# Mutating a nanobody against a ferritin-like protein

The surface covered by this nanobody was a stretch of helices and adjoining loops on a ferritin-like domain-containing protein from an Actinomycetota bacterium. All structures and binding changes here came from computation, with nothing measured at the bench.

Target sequence: MSTAIQAALAGEYAAIYAYGRAGGRLTADQDVALLHLSVHRTVRDTLRQWLLDDDEQPAPPAAAYTLPGPVNSDRQARELLALVELRLIPLYTELIAEQFEEPQRRRRAVREVRDCALRAQSWGAPGQAFPWPTDLAAPSAPS

Starting nanobody: DVQLVESGGGLVQPGGSLRLSCAASESISSVILMAWYRQGPGEQRELVAVILNGGITVYADSVKGRFTISRDNAKNMVYLLMSNLRPEDTAVYYCNREGEPPWGQGTQVTVSS

The predicted pose of the binder on its target:
């Protein structure tokens, strides 16, 4: 059972959605957002392939996601992107533990933790005791 | 293989504080991710706090504002300062390096209600 891989995959779907919503609100750094979006798409595909390699069906993305607040300004867009990156960190940390017999997957997940943290900082997240938000992973209708 | 030895657990009253320590047998200065996990009675192991080599920290919602993770690379130590403890914090606490086995024995924290 690859529960942590499915959870990380769901988190990547939510991140891809968030980048699509935030991109139109940024006043600068649209190229950075597109780069980060492309990274999340690559990671999504990697996680899907891991599930297929394990003879499991990747769960599909939801049609849309409930955002934790409005995305009507550059500041709100940056806050959303920082939050979505921080949200992924515990998912990849659990993936490391679940996949203990898969050293290449563990090493990839460690890299994802670091990269999510760096991307969160680039969007303005503080480098300190930031609470883990859980609301970005929830699919919206239909539930 | 890196050995990690947790210590500092014990019995404490609600509202109390404890400082957990994790001694590593090898240098942790190049280790990207150090973490504390916990496992309560009949529960699965859950993430508590993460600290990256660059100093970024992340905490589970259940411990935010109450726990502080830190690392001392020169001494090969990782710490978890726990304050305002609650009965639901009762668990065996494990230090871990990048999710890699083996896991140590952990240190028991019991918060009596």
């Amino acid at each position: 059972m690859s529960t942590a891989i499915q959870a990380a995959l769901a988190g990547e779907y939510a991140a891809i959605y968030a980048y699509g919503r935030a991109g139109g609100r940024l006043t600068a750094d649209q190229d950075v957002a597109l780069l980060h979006l492309s990274v999340h798409r690559t990671v999504r595909d990697t996680l899907r392939q891991w599930l297929l390699d394990d003879d499991e069906q990747p769960a599909p993305p939801a049609a849309a996601y409930t955002l934790p607040g409005p995305v009507n300004s550059d500041r709100q867009a940056r806050e959303l992107l920082a939050l979505v990156e921080l949200r992924l960190i515990p998912l990849y940390t659990e993936l490391i533990a679940e996949q203990f017999e898969e050293p290449q997957r563990r090493r990839r997940a460690v890299r994802e933790v670091r990269d999510c943290a760096l991307r969160a900082q680039s969007w303005g997240a503080p480098g300190q005791a930031f609470p883990w938000p859980t609301d970005l992973a929830a699919p919206s209708a239909p539930s | 293989d890196v050995q990690l030895v947790e210590s500092g657990g014990g019995l404490v009253q609600p509202g109390g504080s404890l400082r957990l320590s994790c001694a590593a047998s090898e240098s942790i200065s190049s280790v990207i991710l150090m973490a504390w996990y916990r496992q309560g009675p009949g529960e699965q192991r859950e993430l508590v706090a993460v600290i990256l080599n660059g100093g970024i920290t992340v905490y589970a919602d259940s411990v935010k504002g109450r726990f502080t993770i830190s690392r001392d690379n020169a001494k090969n130590m990782v710490y978890l300062l726990m304050s305002n403890l609650r009965p639901e914090d009762t668990a065996v606490y494990y230090c871990n390096r990048e999710g890699e086995p083996p896991w140590g024995q952990g240190t028991q924290v019991t918060v009596s209600s």

Residues are numbered sequentially along each chain, without an antibody numbering scheme. Each trial was compared with the parent sequence, meaning the best design up to that point. The starting nanobody had no reliably predicted position on the target.

## Trial 1: tyrosine 59 to methionine

The methionine 59 variant was predicted to bind about as tightly as the parent sequence. This CDR2 mutation traded an aromatic ring for a flexible chain, but neither version docked convincingly, so there were no dependable contacts to compare. Tyr59 stayed.

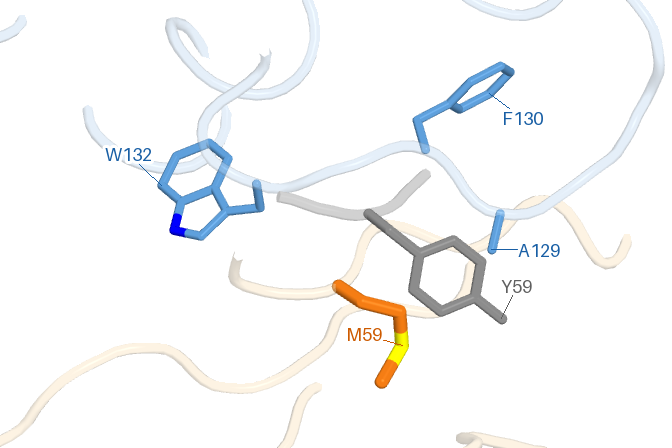
Tyrosine 59 to methionine near target Ala129, Phe130 and Trp132, with the old side chain gray, the new one orange and target residues blue. These views use one predicted model apiece and draw its polar contacts as dashes; the text follows the consensus of the predictions, so the two can differ.

## Trial 2: glutamate 98 to lysine

With lysine at 98, the binder was expected to bind less tightly than the parent sequence. The mutation reversed a charge in CDR3. Placement remained uncertain before and after, so contacts could not explain the decline. Glu98 was retained.

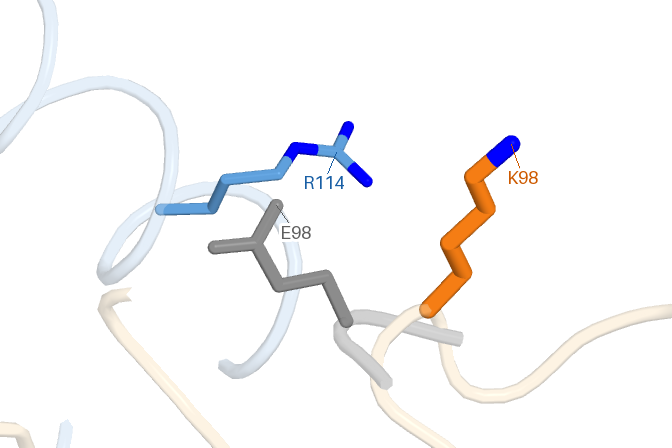
Glutamate 98 to lysine near target Arg114, with the old binder laid onto the new pose.

## Trial 3: leucine 33 to phenylalanine and glutamate 100 to tyrosine

These mutations together greatly helped predicted binding, and the nanobody now took up a well-defined position. In CDR1, Phe33 rested on target Thr93, Ile96 and Val113. In CDR3, Tyr100 lay against target Ile96 and Arg106.

Broad rings plausibly suited this largely nonpolar patch better than a smaller leucine and a charged glutamate, though the trial could not divide the credit. Both mutations entered the parent sequence.

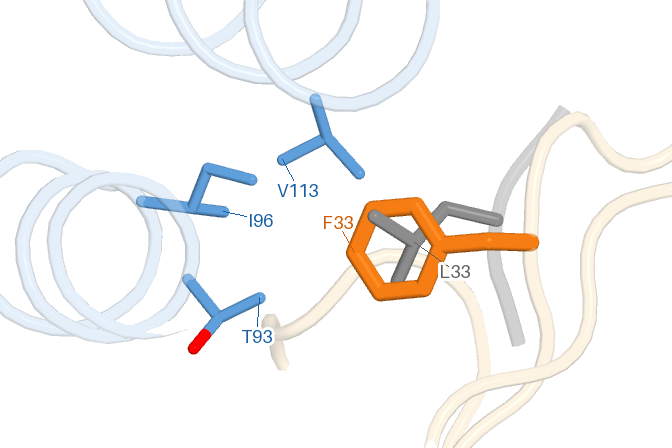
Leucine 33 to phenylalanine, with target Thr93, Ile96 and Val113.

## Trial 4: proline 101 to valine

The computed effect of valine at 101 was strongly unfavorable. The binder's Pro101, in CDR3, had packed against the target's Phe100, and without it the complex lost its defined arrangement. Proline both stacks well on aromatic rings and restrains the backbone, and either role may have mattered. It was kept.

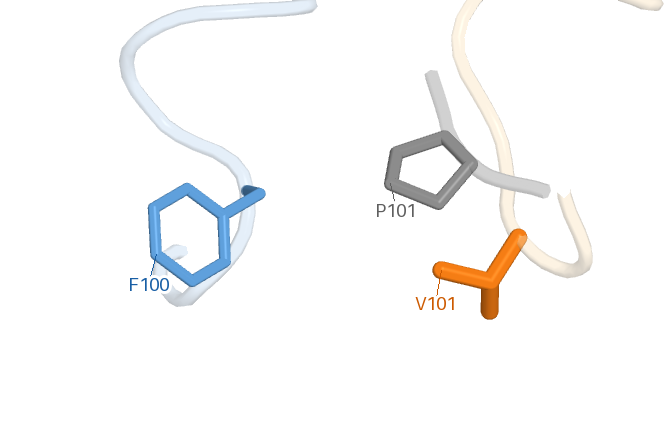
Proline 101 to valine, with target Phe100.

## Trial 5: leucine 52 to methionine and tyrosine 59 to proline

This double CDR2 variant was predicted to bind less tightly than the parent sequence. Leu52 had touched target Ala117, and methionine reached Val113 as well. Tyr59 had packed on target Ala129 and shared a backbone hydrogen bond with Trp132, whereas proline only leaned on Trp132.

The binder shifted. Its Tyr37 hydrogen-bonded to the target's Thr93 backbone and touched Ala97, while its Leu47 backbone bonded to target Glu94. These gains evidently did not compensate. Proline's lack of a backbone NH may have contributed, but neither mutation was tested alone. Both were dropped.

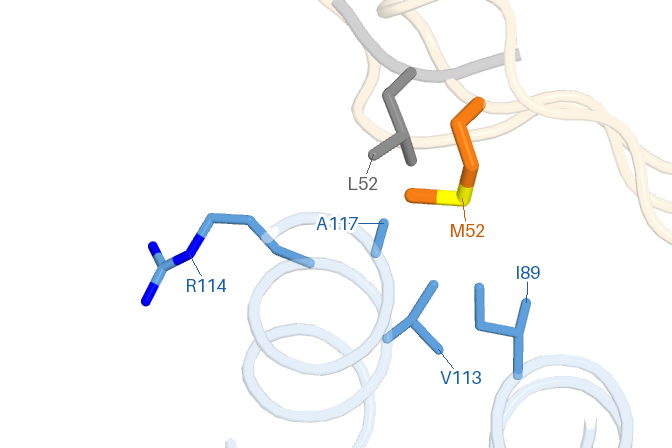
Leucine 52 to methionine, with target Ile89, Val113, Arg114 and Ala117.

## Trial 6: glycine 99 to tyrosine

The tyrosine 99 variant was expected to bind far less tightly than the parent sequence. Gly99 in CDR3 had only grazed target Thr93, Ile96 and Ala97, while tyrosine pressed against the latter two. Closer contact was therefore no benefit here, perhaps because the loop needed glycine's small size or backbone freedom. Gly99 remained.

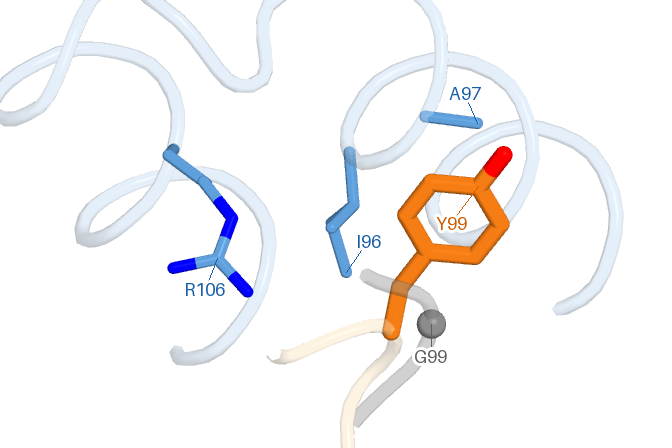
Glycine 99 to tyrosine, with target Ile96, Ala97 and Arg106.

## Trial 7: isoleucine 56 to serine

Serine at 56 badly hurt modelled binding. Ile56 in CDR2 had covered target Ala117 and Gln121, and serine replaced that packing with a hydrogen bond to Gln121. An exposed hydrogen bond competes with water, so it was probably poor payment for the lost nonpolar contact. The parent sequence kept Ile56.

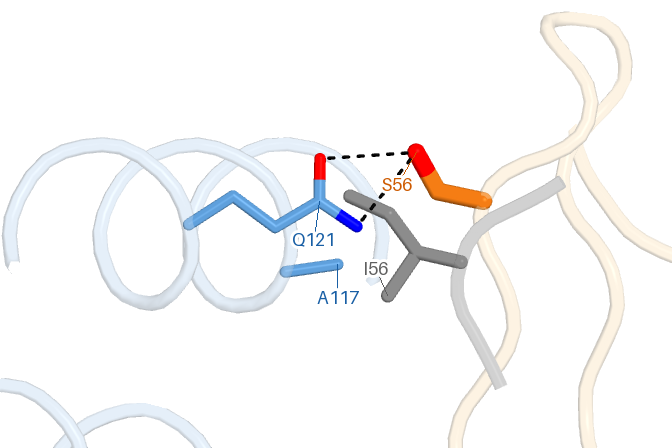
Isoleucine 56 to serine, with target Ala117 and Gln121.

## Trial 8: isoleucine 32 to alanine

Alanine at 32 was unfavorable for predicted binding. Ile32 in CDR1 had rested on target Val110 and Arg114, whose long side chain offers a nonpolar stem. Alanine just brushed Val110, and the binder moved. The methyl group seemed too short to span that surface, and the mutation was discarded.

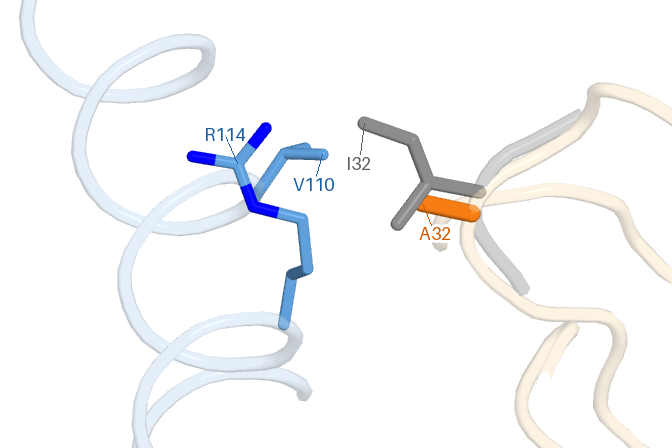
Isoleucine 32 to alanine, with target Val110 and Arg114.

## Trial 9: glutamate 98 to tyrosine and glycine 99 to valine

This CDR3 variant was predicted to bind much more weakly than the parent sequence. Glu98 had packed on target Val110, and Gly99 had skimmed Thr93, Ile96 and Ala97. With both enlarged, no trustworthy docking remained. Losing the glycine was a reasonable suspect after trial 6, but Tyr98 could also have been responsible. Neither was carried forward.

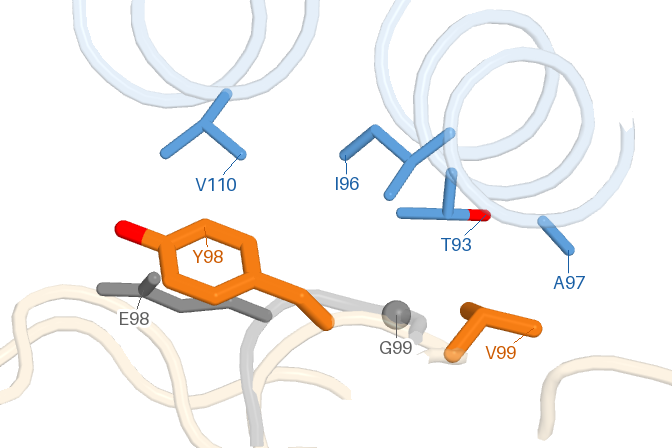
Glutamate 98 to tyrosine and glycine 99 to valine, laid onto the earlier design's pose, with target Thr93, Ile96, Ala97 and Val110.

## Trial 10: tyrosine 59 to phenylalanine

The phenylalanine 59 variant was expected to bind more tightly than the parent sequence. Removing the hydroxyl from this CDR2 residue preserved its packing on target Ala129, while the backbone hydrogen bond to Trp132 no longer appeared. The contacts did not account for the gain. Phe59 joined the parent sequence.

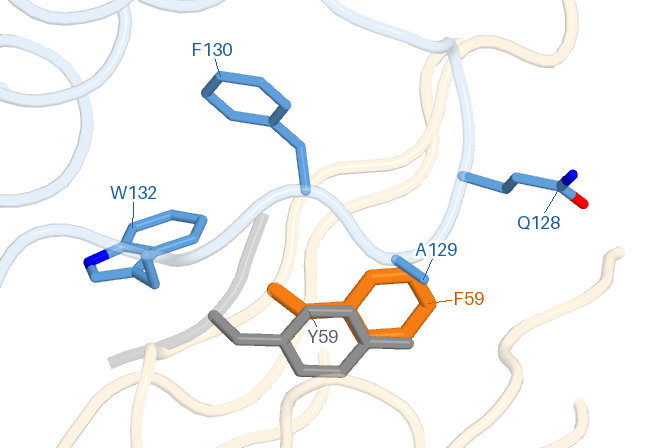
Tyrosine 59 to phenylalanine, with target Gln128, Ala129, Phe130 and Trp132.

## Trial 11: tyrosine 100 to glutamine

Glutamine at binder position 100 sharply reduced computed binding. The CDR3 tyrosine had nestled against target Ile96, Phe100 and Arg106, whereas glutamine made only glancing contact with Ile96, Arg106 and Val110.

As the binder shifted, its Leu47 gained packing and a backbone hydrogen bond with target Glu94, and its Val50 met Thr93. However, binder Phe33, Leu52 and Ile56 parted from target Val110, Arg114 and Leu118, respectively. The ring apparently helped seat the whole interface, and Tyr100 stayed.

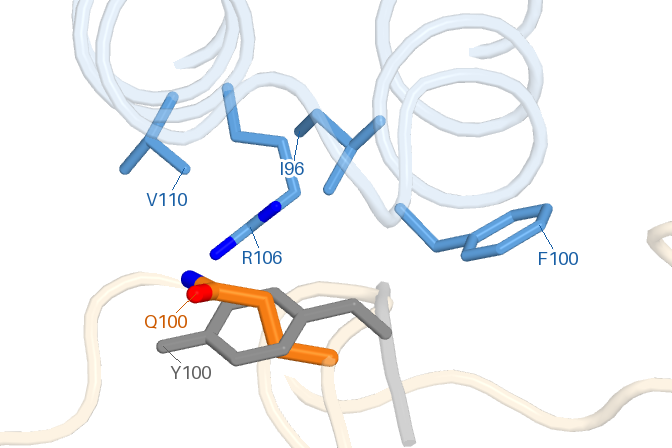
Tyrosine 100 to glutamine, with target Ile96, Phe100, Arg106 and Val110.

## Trial 12: isoleucine 32 to tryptophan

The predicted effect of tryptophan at 32 was highly unfavorable. The CDR1 isoleucine's fit against target Val110 and Arg114 gave way to a complex with no settled geometry. Together with the alanine result, this suggested a site sized for a medium nonpolar side chain. Ile32 was retained.

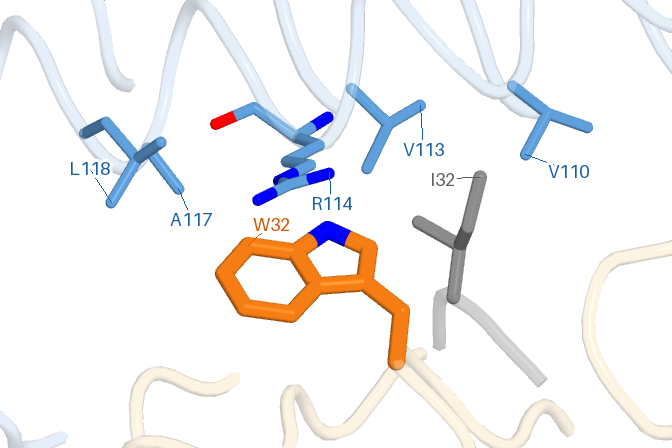
Isoleucine 32 to tryptophan, with target Val110, Val113, Arg114, Ala117 and Leu118.

## Trial 13: phenylalanine 33 to methionine

The methionine 33 variant was predicted to bind far less tightly than the parent sequence. Phe33 in CDR1 had bridged target Ile96, Val110 and Val113, and methionine left the binder without a reliable placement. Since methionine is also hydrophobic, the ring's flat, rigid shape probably mattered. Phe33 remained.

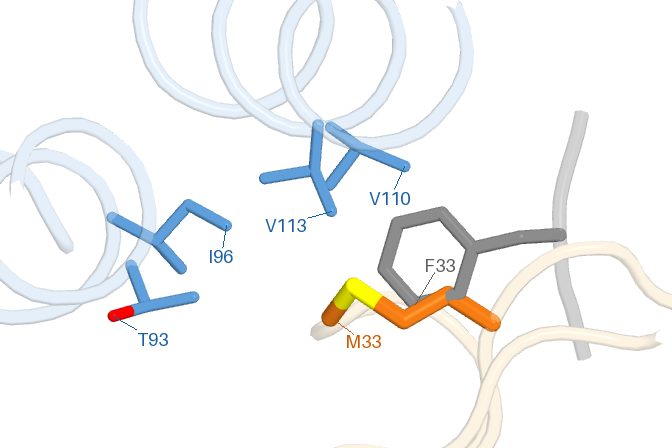
Phenylalanine 33 to methionine, with target Thr93, Ile96, Val110 and Val113.

## Trial 14: phenylalanine 33 to tyrosine and glycine 99 to alanine

This variant was expected to bind much less well than the parent sequence. Tyr33 in CDR1 kept target Ile96 and Val113 but exchanged Val110 for Thr93. Ala99 in CDR3 turned glycine's light touch into packing on target Ile96 and Ala97.

The binder also moved. Its Leu52 left target Arg114 for Ile89 and Val113, and its Ile56 left Leu118 and picked up Leu86. A hydroxyl in a nonpolar patch, a methyl where glycine had fitted, or both could have caused the loss. Neither mutation was kept.

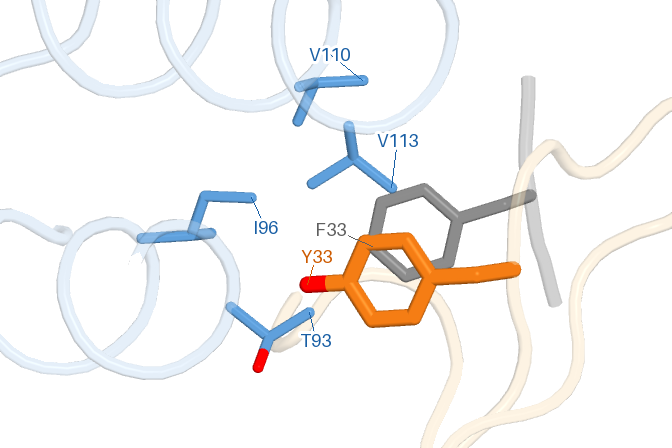
Phenylalanine 33 to tyrosine, with target Thr93, Ile96, Val110 and Val113.

## Trial 15: valine 50 to isoleucine

Isoleucine at 50 helped predicted binding. Val50 in CDR2 had scarcely reached target Val113, and isoleucine extended that light contact to Ile89 and Thr93. Elsewhere, binder Asp61 lost its packing on target Trp132. The extra carbon may have filled a little spare room, although the contacts remained faint. Ile50 entered the parent sequence.

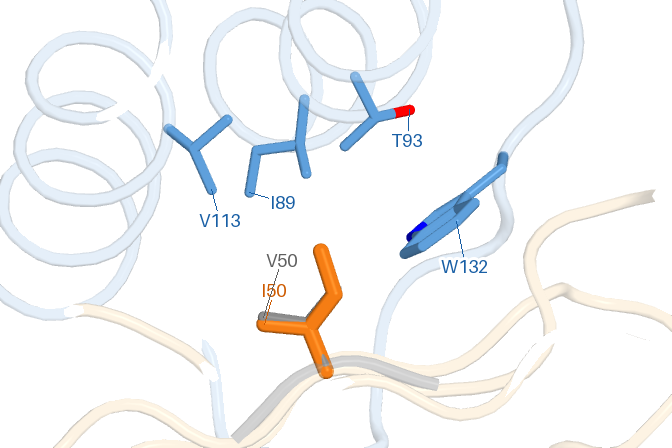
Valine 50 to isoleucine, with target Ile89, Thr93, Val113 and Trp132.

## Trial 16: valine 58 to glutamate

Glutamate at 58 was very unfavorable for modelled binding. Val58 in CDR2 had sat among target Leu86, Ile89 and Trp132, and the variant no longer docked convincingly. Stripping water from a carboxylate in such oily surroundings was a likely cost. Val58 stayed.

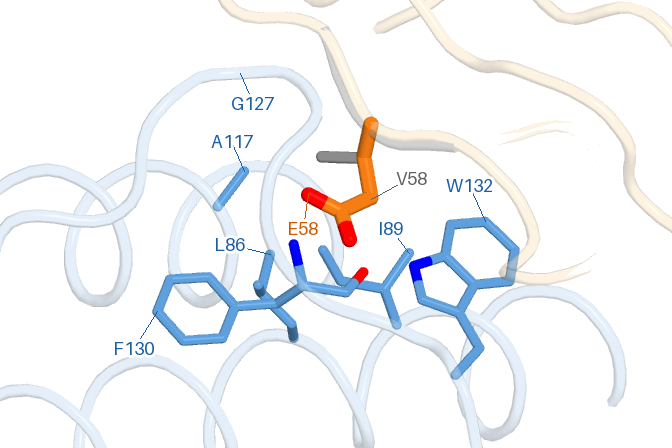
Valine 58 to glutamate, laid onto the earlier design's pose, with target Leu86, Ile89, Ala117, Gly127, Phe130 and Trp132.

## Trial 17: leucine 52 to valine and phenylalanine 59 to tyrosine

This double CDR2 variant was predicted to bind more tightly than the parent sequence. Leu52 had packed on target Arg114 and Ala117, while valine contacted Ile89, Val113 and Ala117. In this parent, the Phe59 backbone had hydrogen-bonded to target Trp132, but the restored tyrosine made no consistent contact.

The binder resettled, with its Ile50 packing on target Ile89 and Pro90 and its Phe33 meeting Thr93. Binder Phe33, Ile56 and Val58 gave up target Val110, Leu118 and Leu86, respectively. The shorter valine may have allowed a snugger seat, but the two mutations were not separated. Both were kept.

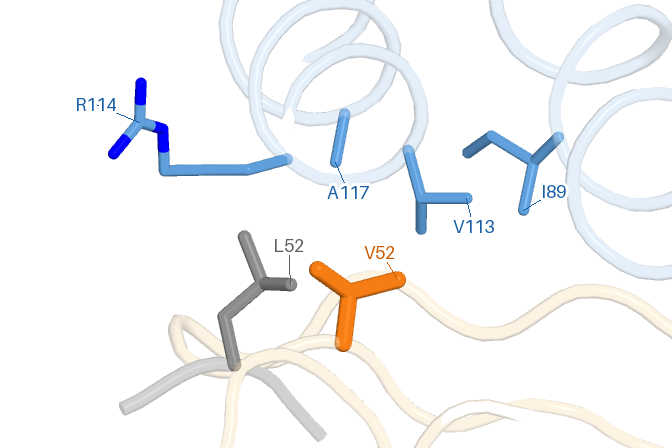
Leucine 52 to valine, with target Ile89, Val113, Arg114 and Ala117.

## The final design

Trial 17 gave the best design overall, with a confidently modelled interface and far better predicted binding than the start. It carried leucine 33 to phenylalanine, valine 50 to isoleucine, leucine 52 to valine and glutamate 100 to tyrosine. Position 59 had returned to its original tyrosine.

Final nanobody: DVQLVESGGGLVQPGGSLRLSCAASESISSVIFMAWYRQGPGEQRELVAIIVNGGITVYADSVKGRFTISRDNAKNMVYLLMSNLRPEDTAVYYCNREGYPPWGQGTQVTVSS

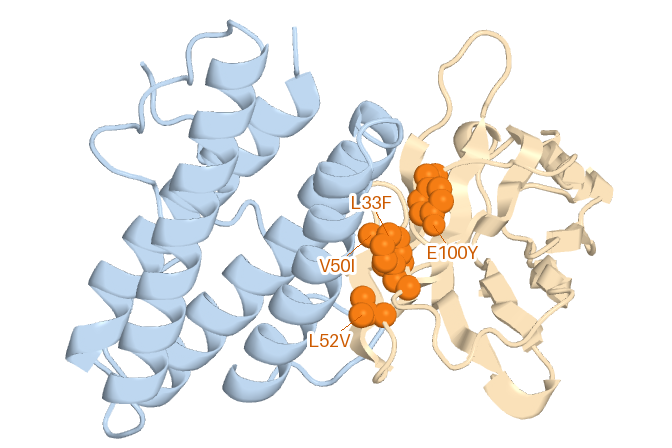
The whole final complex, with the target pale blue, the binder pale orange and side chains that differ from the start as orange spheres.

## What this target wants from a binder

The predictions favored close nonpolar packing across the target's helices, with rings at binder positions 33 and 100. Phe33 covered target Thr93, Ile96 and Val113. Tyr100 lay on target Ile96, Phe100 and Arg106, supported by binder Pro101 against that same phenylalanine.

Around these, the models favored branched aliphatic side chains. Binder Ile32 met target Val110 and Arg114, while binder Ile50, Val52, Ile56 and Val58 shared the surface formed by target Leu86, Ile89, Pro90, Val113 and Ala117. Hydrogen bonds ran from the binder's Gly54 backbone to target Gln121 and from its Thr57 to the target's Ala129 backbone, though neither position was mutated. The preference at binder position 59 remained unsettled.

The predictions argued against small polar or charged replacements at binder positions 56 and 58, losing the rings at 33, 100 or 101, and making 32 much smaller or larger. They also favored keeping Gly99, since every variant that replaced it fared far worse, even when the new side chain touched the target more closely.